# Side-chain edits to a minibinder against a large polyvalent protein associated domain-containing protein

The starting design is a 79-residue minibinder that lays the side chains of its strands across a sheet of the target, a large polyvalent protein associated domain-containing protein. All structures and binding effects described here are computed estimates and await experimental confirmation.

Target sequence: MWKNLKIENVGAIERCVAEFQIWAHNILPYGKMKIKIYESQEGKFYGYTDIRIIRKFDDSPEGAVGHGKTIEEALMDTVNHFMQIANEDYPAYEYPNGLPEEKIVYSDYSDF

Starting design: SLFDEEAVVDITVEVLGRTYDVEVFMKRIGMYLILSVYINGKKVAYARAYRDDSGEVVVRASRRRLNYFMEQVVEKLAQ

The predicted pose of the binder on its target:
């Protein structure tokens, strides 16, 4: 079982256990984003989005990262974190068409 | 703001043989500690930390490549 693997010079192993397409046409410039869920050797789950949002405070991209005891909990936490960032800087009452296209950055393969 | 607990600290961390002088902005939101890490005024990392059921601090950066870096930052902050 991979959770018990101990390999010299390897500090940790995580497995990508799910990928979701998240459709939110009123928020996302192209209607969707991806979320990948990873499982640690300790059985904890972490979620990451393929897009990051350029923050108004410092023009720096910030991405969501979620946690959970199950795939579904991590997914929900990741979506909630993403929506918190989006709503804080680009709320629907100011941005009725959702996030501006120029305010998103796609994560590098090695970061997603 | 509902979350008035904020802190900024300057620390030095060593990661894989390199030394980094960083400014860490921390904000508590619910069960999470939000960390933004700056080097020379530029944000280089953004992460969330929490305590798991065993009391261990867990941190994950929004960019997976930075997870080990953020683990070293959190370890230094806990000293």
């Amino acid at each position: 079982m991979w959770k018990n693997l101990k390999i010299e010079n390897v500090g940790a192993i995580e497995r990508c256990v799910a990928e979701f397409q998240i459709w939110a046409h009123n928020i996302l410039p192209y209607g969707k984003m991806k979320i990948k869920i990873y499982e640690s050797q300790e059985g904890k789950f972490y979620g990451y989005t393929d897009i990051r949002i350029i923050r108004k405070f410092d023009d720096s991209p910030e991405g969501a990262v979620g946690h959970g005891k199950t795939i579904e909990e991590a997914l929900m936490d990741t979506v909630n974190h993403f929506m918190q960032i989006a709503n804080e800087d680009y709320p629907a009452y100011e941005y009725p068409n959702g996030l501006p296209e120029e305010k998103i950055v796609y994560s590098d393969y090695s970061d997603f | 703001s509902l979350f008035d607990e904020e802190a900024v600290v300057d620390i030095t961390v060593e990661v894989l043989g390199r030394t980094y002088d960083v400014e860490v902005f921390m904000k508590r939101i619910g069960m999470y500690l939000i960390l933004s890490v700056y080097i020379n005024g530029k944000k280089v990392a953004y992460a969330r930390a929490y305590r798991d059921d065993s009391g261990e601090v867990v941190v994950r950066a929004s960019r997976r490549r930075l997870n080990y870096f953020m683990e070293q930052v959190v370890e230094k902050l806990a000293q």

On the binder's fourth strand, Lys43 pairs with target Asp58 and Glu62, Tyr46 rests on target Glu62 and His81, and Arg48 reaches target Val65 and Asp77. On the fifth, Val58 and Arg60 lie against target Tyr46. Binder Arg63, Arg64 and Arg65, where a loop enters the helix, gather around target Asp111. Each round edits the best design so far and is compared with it.

## The binder's strands

Round 1 puts isoleucine in place of binder Val58, and predicted affinity is essentially unchanged. Both side chains rest on target Tyr46, so the extra carbon finds no new partner, while binder Arg64 loses touch with target Phe112. The edit is not kept.

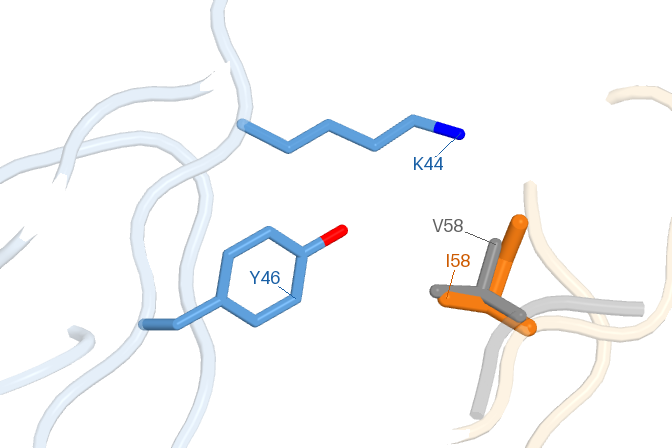
Isoleucine in place of binder Val58 near target Lys44 and Tyr46, with the old side chain gray, the new one orange and target residues blue. These views use one predicted model apiece and draw its polar contacts as dashes; the text follows the consensus of the predictions, so the two can differ.

Round 2 combines leucine in place of binder Arg48 with isoleucine in place of Arg60. The modelled interface deteriorates, and the pair is dropped. No reliable bound arrangement emerges. The arginines formed salt bridges with target Asp77 and Glu14, respectively, which hydrocarbon side chains cannot supply, but the cost cannot be divided between them.

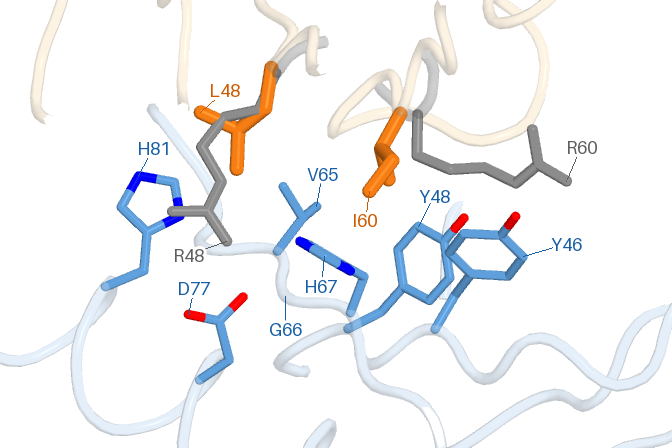
Leucine in place of binder Arg48 and isoleucine in place of Arg60, with target Tyr46, Val65, His67, Asp77 and His81.

With arginine in place of binder Lys27, round 3 is about as likely to bind, by the model. The lysine, on the second strand, had no lasting target contact. Arginine reaches target Glu88 but also approaches the positive target Arg55, so attraction and repulsion may cancel. Lysine stays.

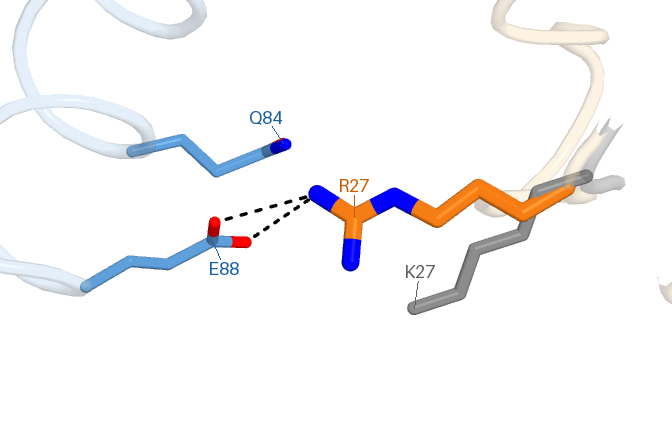
Arginine in place of binder Lys27, with target Gln84 and Glu88.

## The loop and the strands beside it

In round 4, histidine stands in place of binder Arg63, and predicted affinity decreases. Histidine replaces an unfavorable charge pairing with target Arg52 by a hydrogen bond, but gives up the salt bridge to target Asp111. Binder Arg64 and Arg65 also lose backbone hydrogen bonds to that aspartate. These losses apparently outweigh the gain, and arginine is retained.

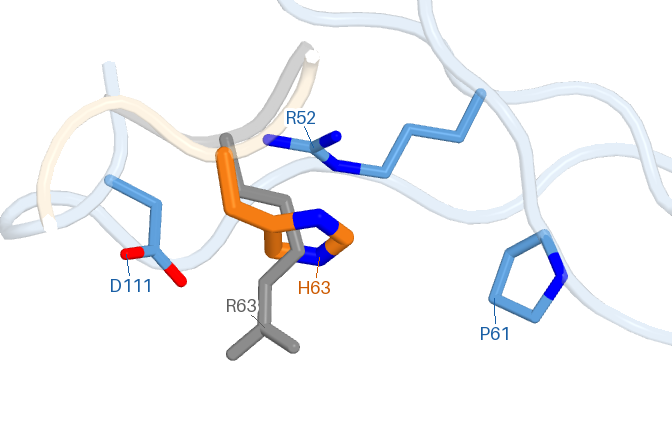
Histidine in place of binder Arg63, with target Arg52 and Asp111.

Round 5 places serine in place of binder Ala61, at the end of the fifth strand. The modelled interface improves, and this becomes the best design so far. Either residue only grazes target Tyr48 and Val65, but neighboring binder Ser62 now settles against Val65. The benefit may come from a small adjustment of the loop.

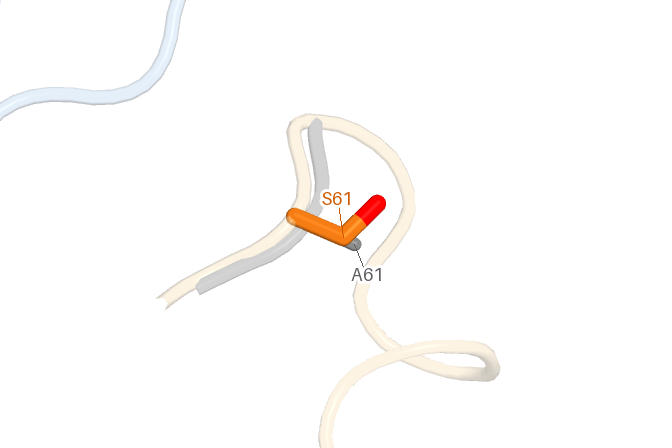
Serine in place of binder Ala61, with no target residue close enough to be drawn.

Serine in place of binder Ile34, in round 6, gives a design expected to be a stronger binder, and it is carried forward. Neither residue at this third-strand position holds a contact with the target, and binder Lys43 loses a hydrogen bond to target Ser60. The contacts do not explain the gain.

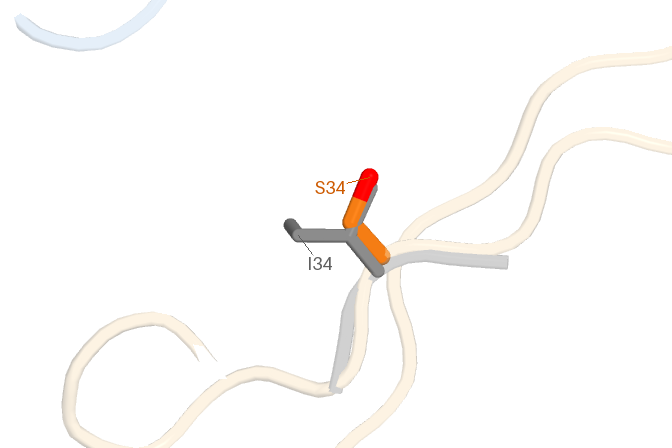
Serine in place of binder Ile34, with no target residue close enough to be drawn.

Round 7 pairs isoleucine in place of binder Arg60 with tyrosine in place of Arg64. Predicted affinity decreases sharply, and both edits are discarded. The model finds no dependable placement for the binder. Both arginines paired with target Glu14, so leaving that carboxylate without either partner is a plausible cause.

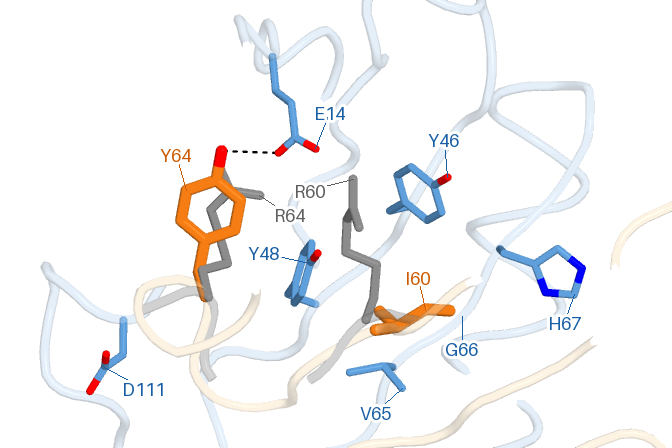
Isoleucine in place of binder Arg60 and tyrosine in place of Arg64, with target Glu14, Tyr46, Tyr48 and Asp111.

## The two flanks of the sheet

Round 8 introduces arginine in place of binder Lys43 and isoleucine in place of Val58. The design is more likely to bind, by the model, and both edits join Ser34 and Ser61 in the best design so far. Arg43 keeps the salt bridges to target Asp58 and Glu62, while its broad guanidinium group allows a hydrogen bond to target Ser60 and the side chain meets target Phe57. Ile58 spans target Lys44 and Tyr46, where valine in this background touched only Lys44. Isoleucine alone made no difference in round 1, but the design has since changed, so neither edit can take sole credit.

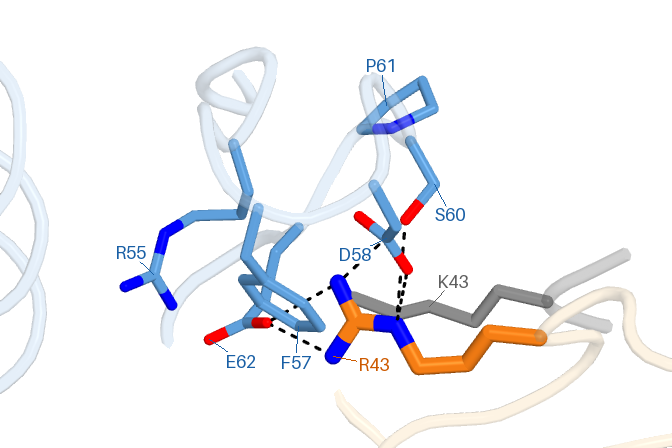
Arginine in place of binder Lys43, with target Phe57, Asp58, Ser60 and Glu62.

Round 9 has alanine in place of binder Tyr38 and tryptophan in place of Ile58. The modelled interface deteriorates markedly, so neither is kept. Alanine gives up the tyrosine's faint contact with target Phe57 and Asp58, while tryptophan extends to target Glu42. Elsewhere, binder Tyr32 leaves target His67, and hydrogen bonds from binder Tyr46 to target His81 and from binder Arg48 to target Val65 disappear. Together the edits may unseat the sheet.

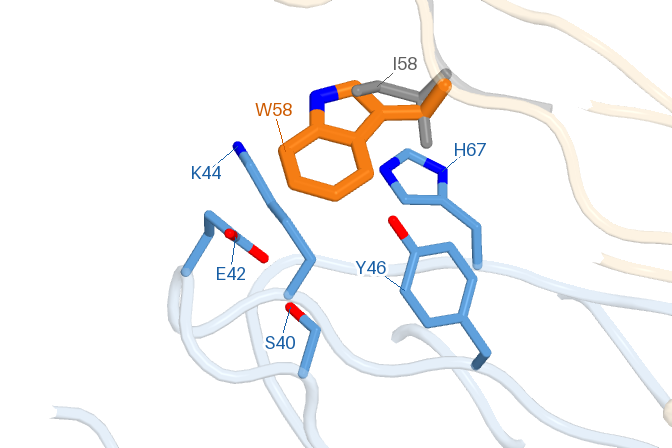
Tryptophan in place of binder Ile58, with target Glu42, Lys44 and Tyr46.

## Around the start of the helix

Phenylalanine in place of binder Ser61 makes round 10 far less likely to bind, by the model, and serine remains. No trustworthy complex is obtained. Although serine scarcely meets the target, there may be no room here for a ring without disturbing the binder's fold or its approach.

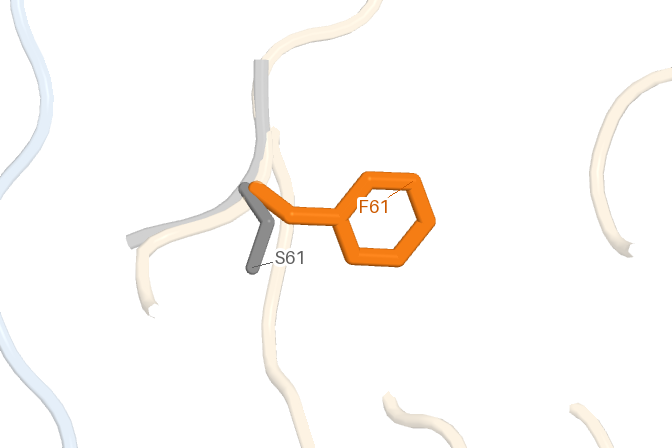
Phenylalanine in place of binder Ser61, with no target residue close enough to be drawn.

Round 11 tests proline in place of binder Arg63. Predicted affinity decreases, and the edit is set aside. Proline still touches target Asp111 and avoids the repulsion from target Arg52. As with histidine, however, the salt bridge and binder Arg64's backbone hydrogen bond to Asp111 both go, suggesting that Arg63 helps hold this segment in position.

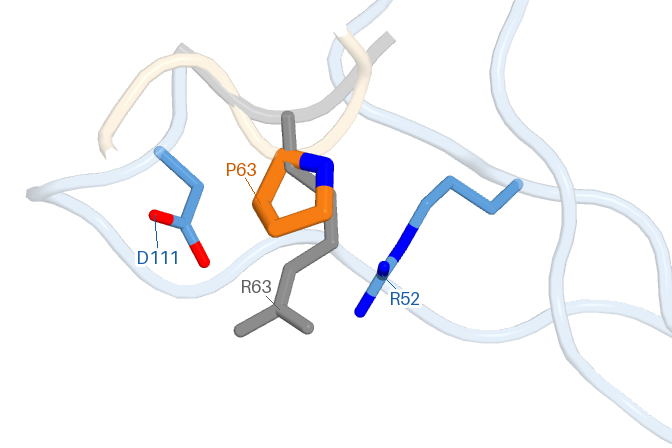
Proline in place of binder Arg63, with target Arg52 and Asp111.

In round 12, aspartate in place of binder Ser62 accompanies glutamate in place of Arg64. The result is expected to be a weaker binder and is not adopted. Asp62 gains a hydrogen bond to the backbone of target Gly63 but leaves target Val65. Glu64 faces target Glu14 with a like charge and loses both target Phe112 and the backbone bond to Asp111. Charge reversal is a likely contributor, though it is not tested alone.

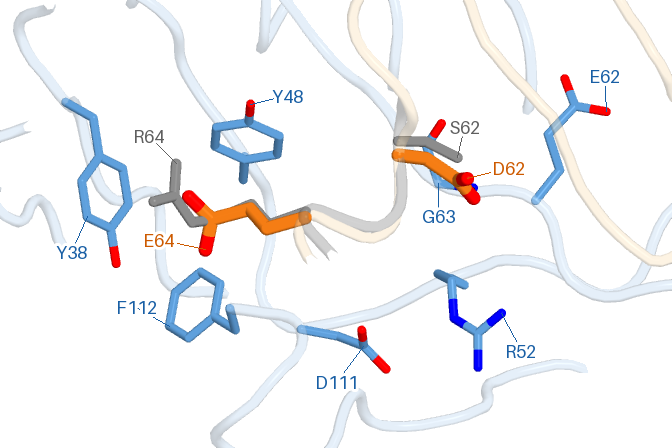
Aspartate in place of binder Ser62 and glutamate in place of Arg64, with target Tyr38, Tyr48, Gly63, Asp111 and Phe112.

## Aromatic and charged contacts across the interface

Round 13, with phenylalanine in place of binder Tyr50, leaves the modelled interface about as good as before. The ring still lies on target His67 and now also meets target Tyr46, while binder Tyr32, Arg48 and Arg60 lose contacts with His67. The hydroxyl seems dispensable, but tyrosine stays.

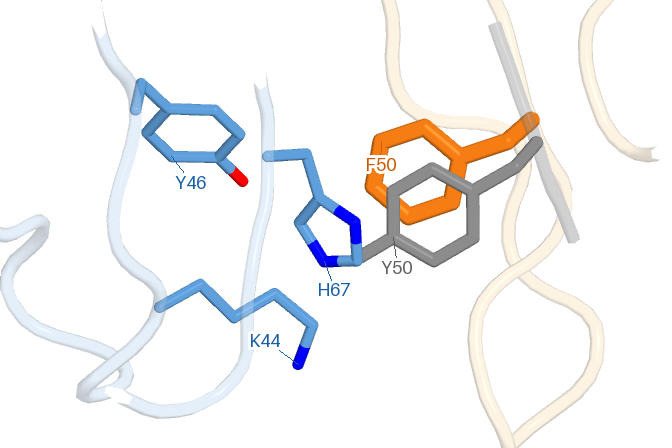
Phenylalanine in place of binder Tyr50, with target Lys44, Tyr46 and His67.

Round 14 puts phenylalanine in place of binder Arg64. Predicted affinity decreases steeply, and arginine is kept. The ring preserves packing against target Tyr38, Tyr48, Asp111 and Phe112, but the salt bridge to Glu14 and the backbone bond to Asp111 are gone. Packing alone appears insufficient. Since the glutamate-containing design suffered less, a rigid ring may carry a further penalty.

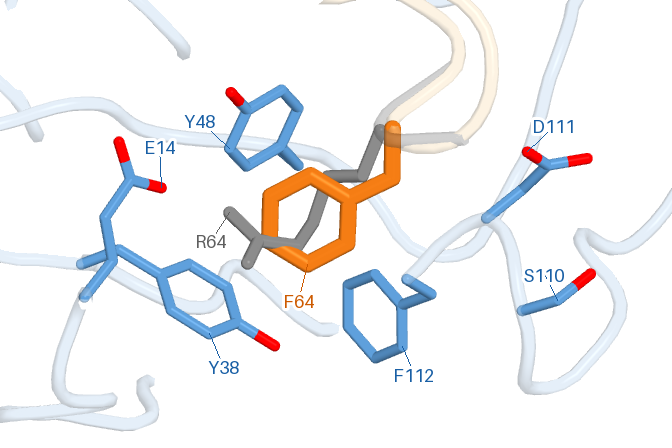
Phenylalanine in place of binder Arg64, with target Glu14, Tyr38, Tyr48, Asp111 and Phe112.

With glutamate in place of binder Arg65, round 15 is less likely to bind, by the model, and goes no further. The backbone hydrogen bond from this position to target Asp111 survives, but the salt bridge becomes a pairing of like charges and contact with target Ser110 is lost. This acidic end of the target seems to favor a positive partner.

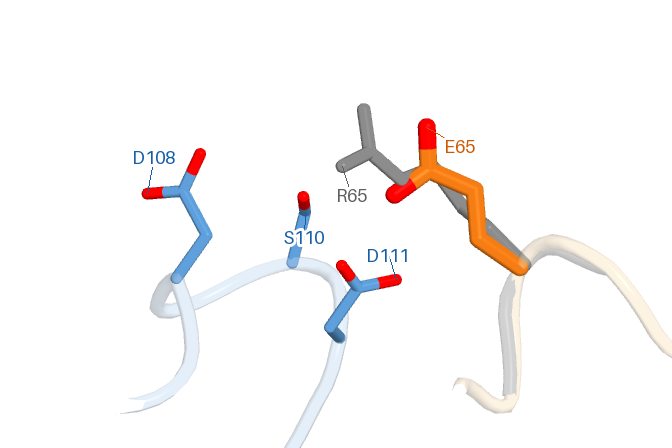
Glutamate in place of binder Arg65, with target Asp108, Ser110 and Asp111.

## The fourth and fifth strands

Leucine in place of binder Ser61, in round 16, is expected to make a much weaker binder and is rejected. As with phenylalanine, the model cannot place the binder with confidence. Alanine and serine both fit, which points to size as the limit.

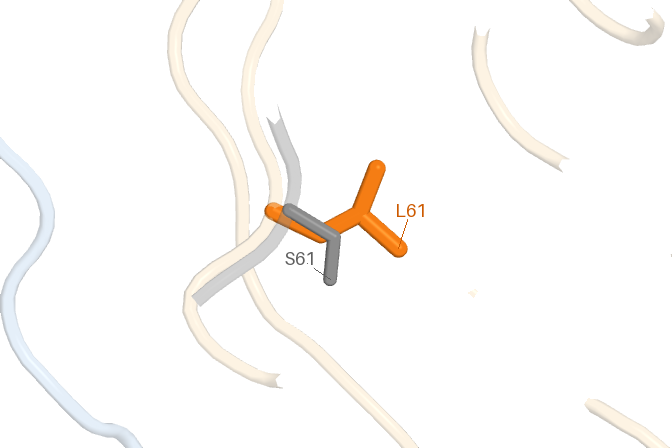
Leucine in place of binder Ser61, with no target residue close enough to be drawn.

Round 17 brings arginine in place of binder Tyr46. The modelled interface deteriorates, so tyrosine remains. Arginine forms a salt bridge with target Glu62 but comes near target Arg55 and abandons the packing and hydrogen bond with target His81. Since binder Arg43 already pairs with Glu62, another positive charge may add little.

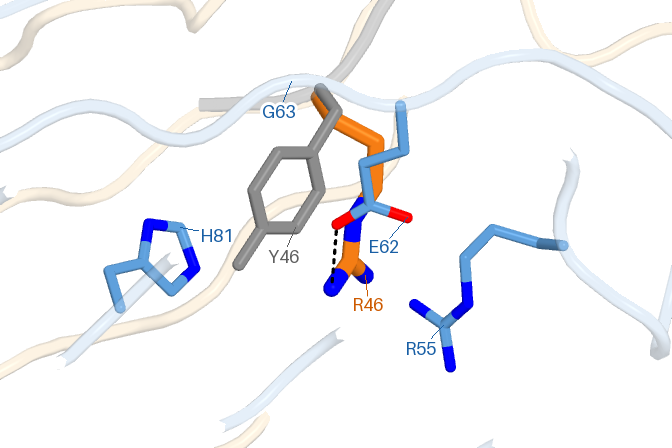
Arginine in place of binder Tyr46, with target Arg55, Glu62 and His81.

For round 18, methionine sits in place of binder Ile58, and predicted affinity decreases. Methionine touches target Lys44 but no longer target Tyr46. A compact, branched side chain probably suits this strand better than a flexible one, and isoleucine is retained.

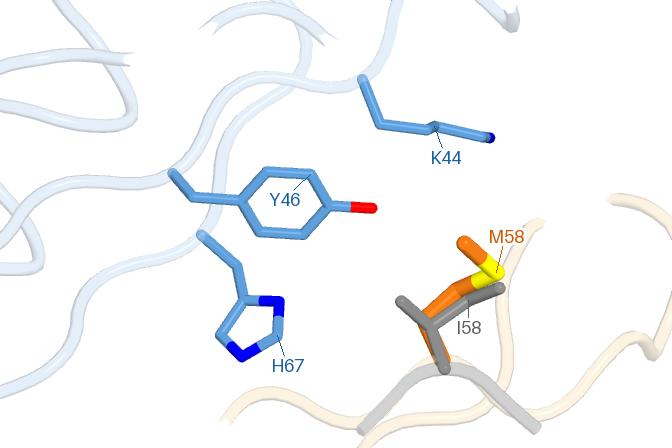
Methionine in place of binder Ile58, with target Lys44, Tyr46 and His67.

Round 19 restores lysine in place of binder Arg43 and alanine in place of Ser61. The design is expected to be a weaker binder, and the reversals are dropped. Lysine keeps the salt bridges but loses the contact with target Phe57 and the hydrogen bond to target Ser60. Alanine grazes the same residues as serine. The result agrees with rounds 5 and 8 without separating the edits.

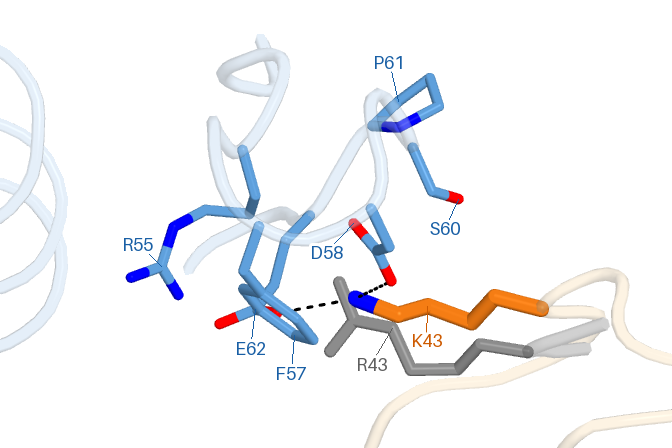
Lysine in place of binder Arg43, with target Phe57, Asp58, Ser60 and Glu62.

## The complex and the target's preferences

The overall best design comes from round 8 and carries Ser34, Arg43, Ile58 and Ser61. Its interface is modelled with confidence, and it is expected to be a much stronger binder than the starting design.

Final design: SLFDEEAVVDITVEVLGRTYDVEVFMKRIGMYLSLSVYINGKRVAYARAYRDDSGEVIVRSSRRRLNYFMEQVVEKLAQ

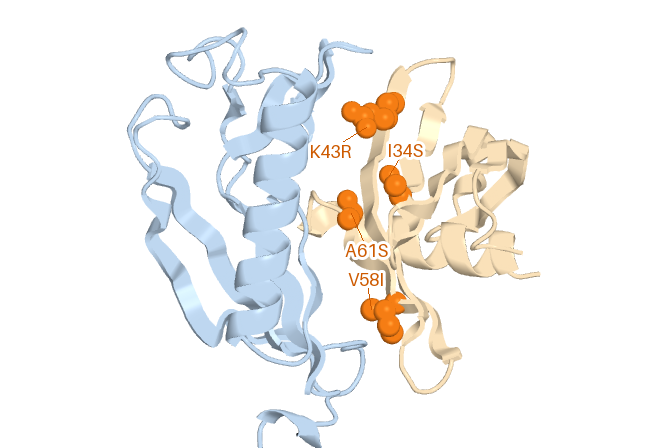
The whole final complex, with the target pale blue, the binder pale orange and side chains that differ from the start as orange spheres.

The predictions favor a binder that meets this target's carboxylates with positive side chains. Binder Arg64 serves target Glu14 while packing among aromatic residues, and Arg63 and Arg65 pair with target Asp111. Arg43, Arg48 and Arg60 face target Asp58 and Glu62, Asp77, and Glu14, respectively, though they were edited only in combinations.

Among these charges, the model favors tyrosine at binder position 46 against target His81, tyrosine or phenylalanine at 50 against target His67, and a branched aliphatic residue at 58 over target Lys44 and Tyr46. Position 61 should stay small, preferably serine, and serine is also preferred at 34 for reasons the contacts leave open. The predictions disfavor bulk at 61, acidic residues facing target Glu14 or Asp111, and trading the arginines' salt bridges for packing alone.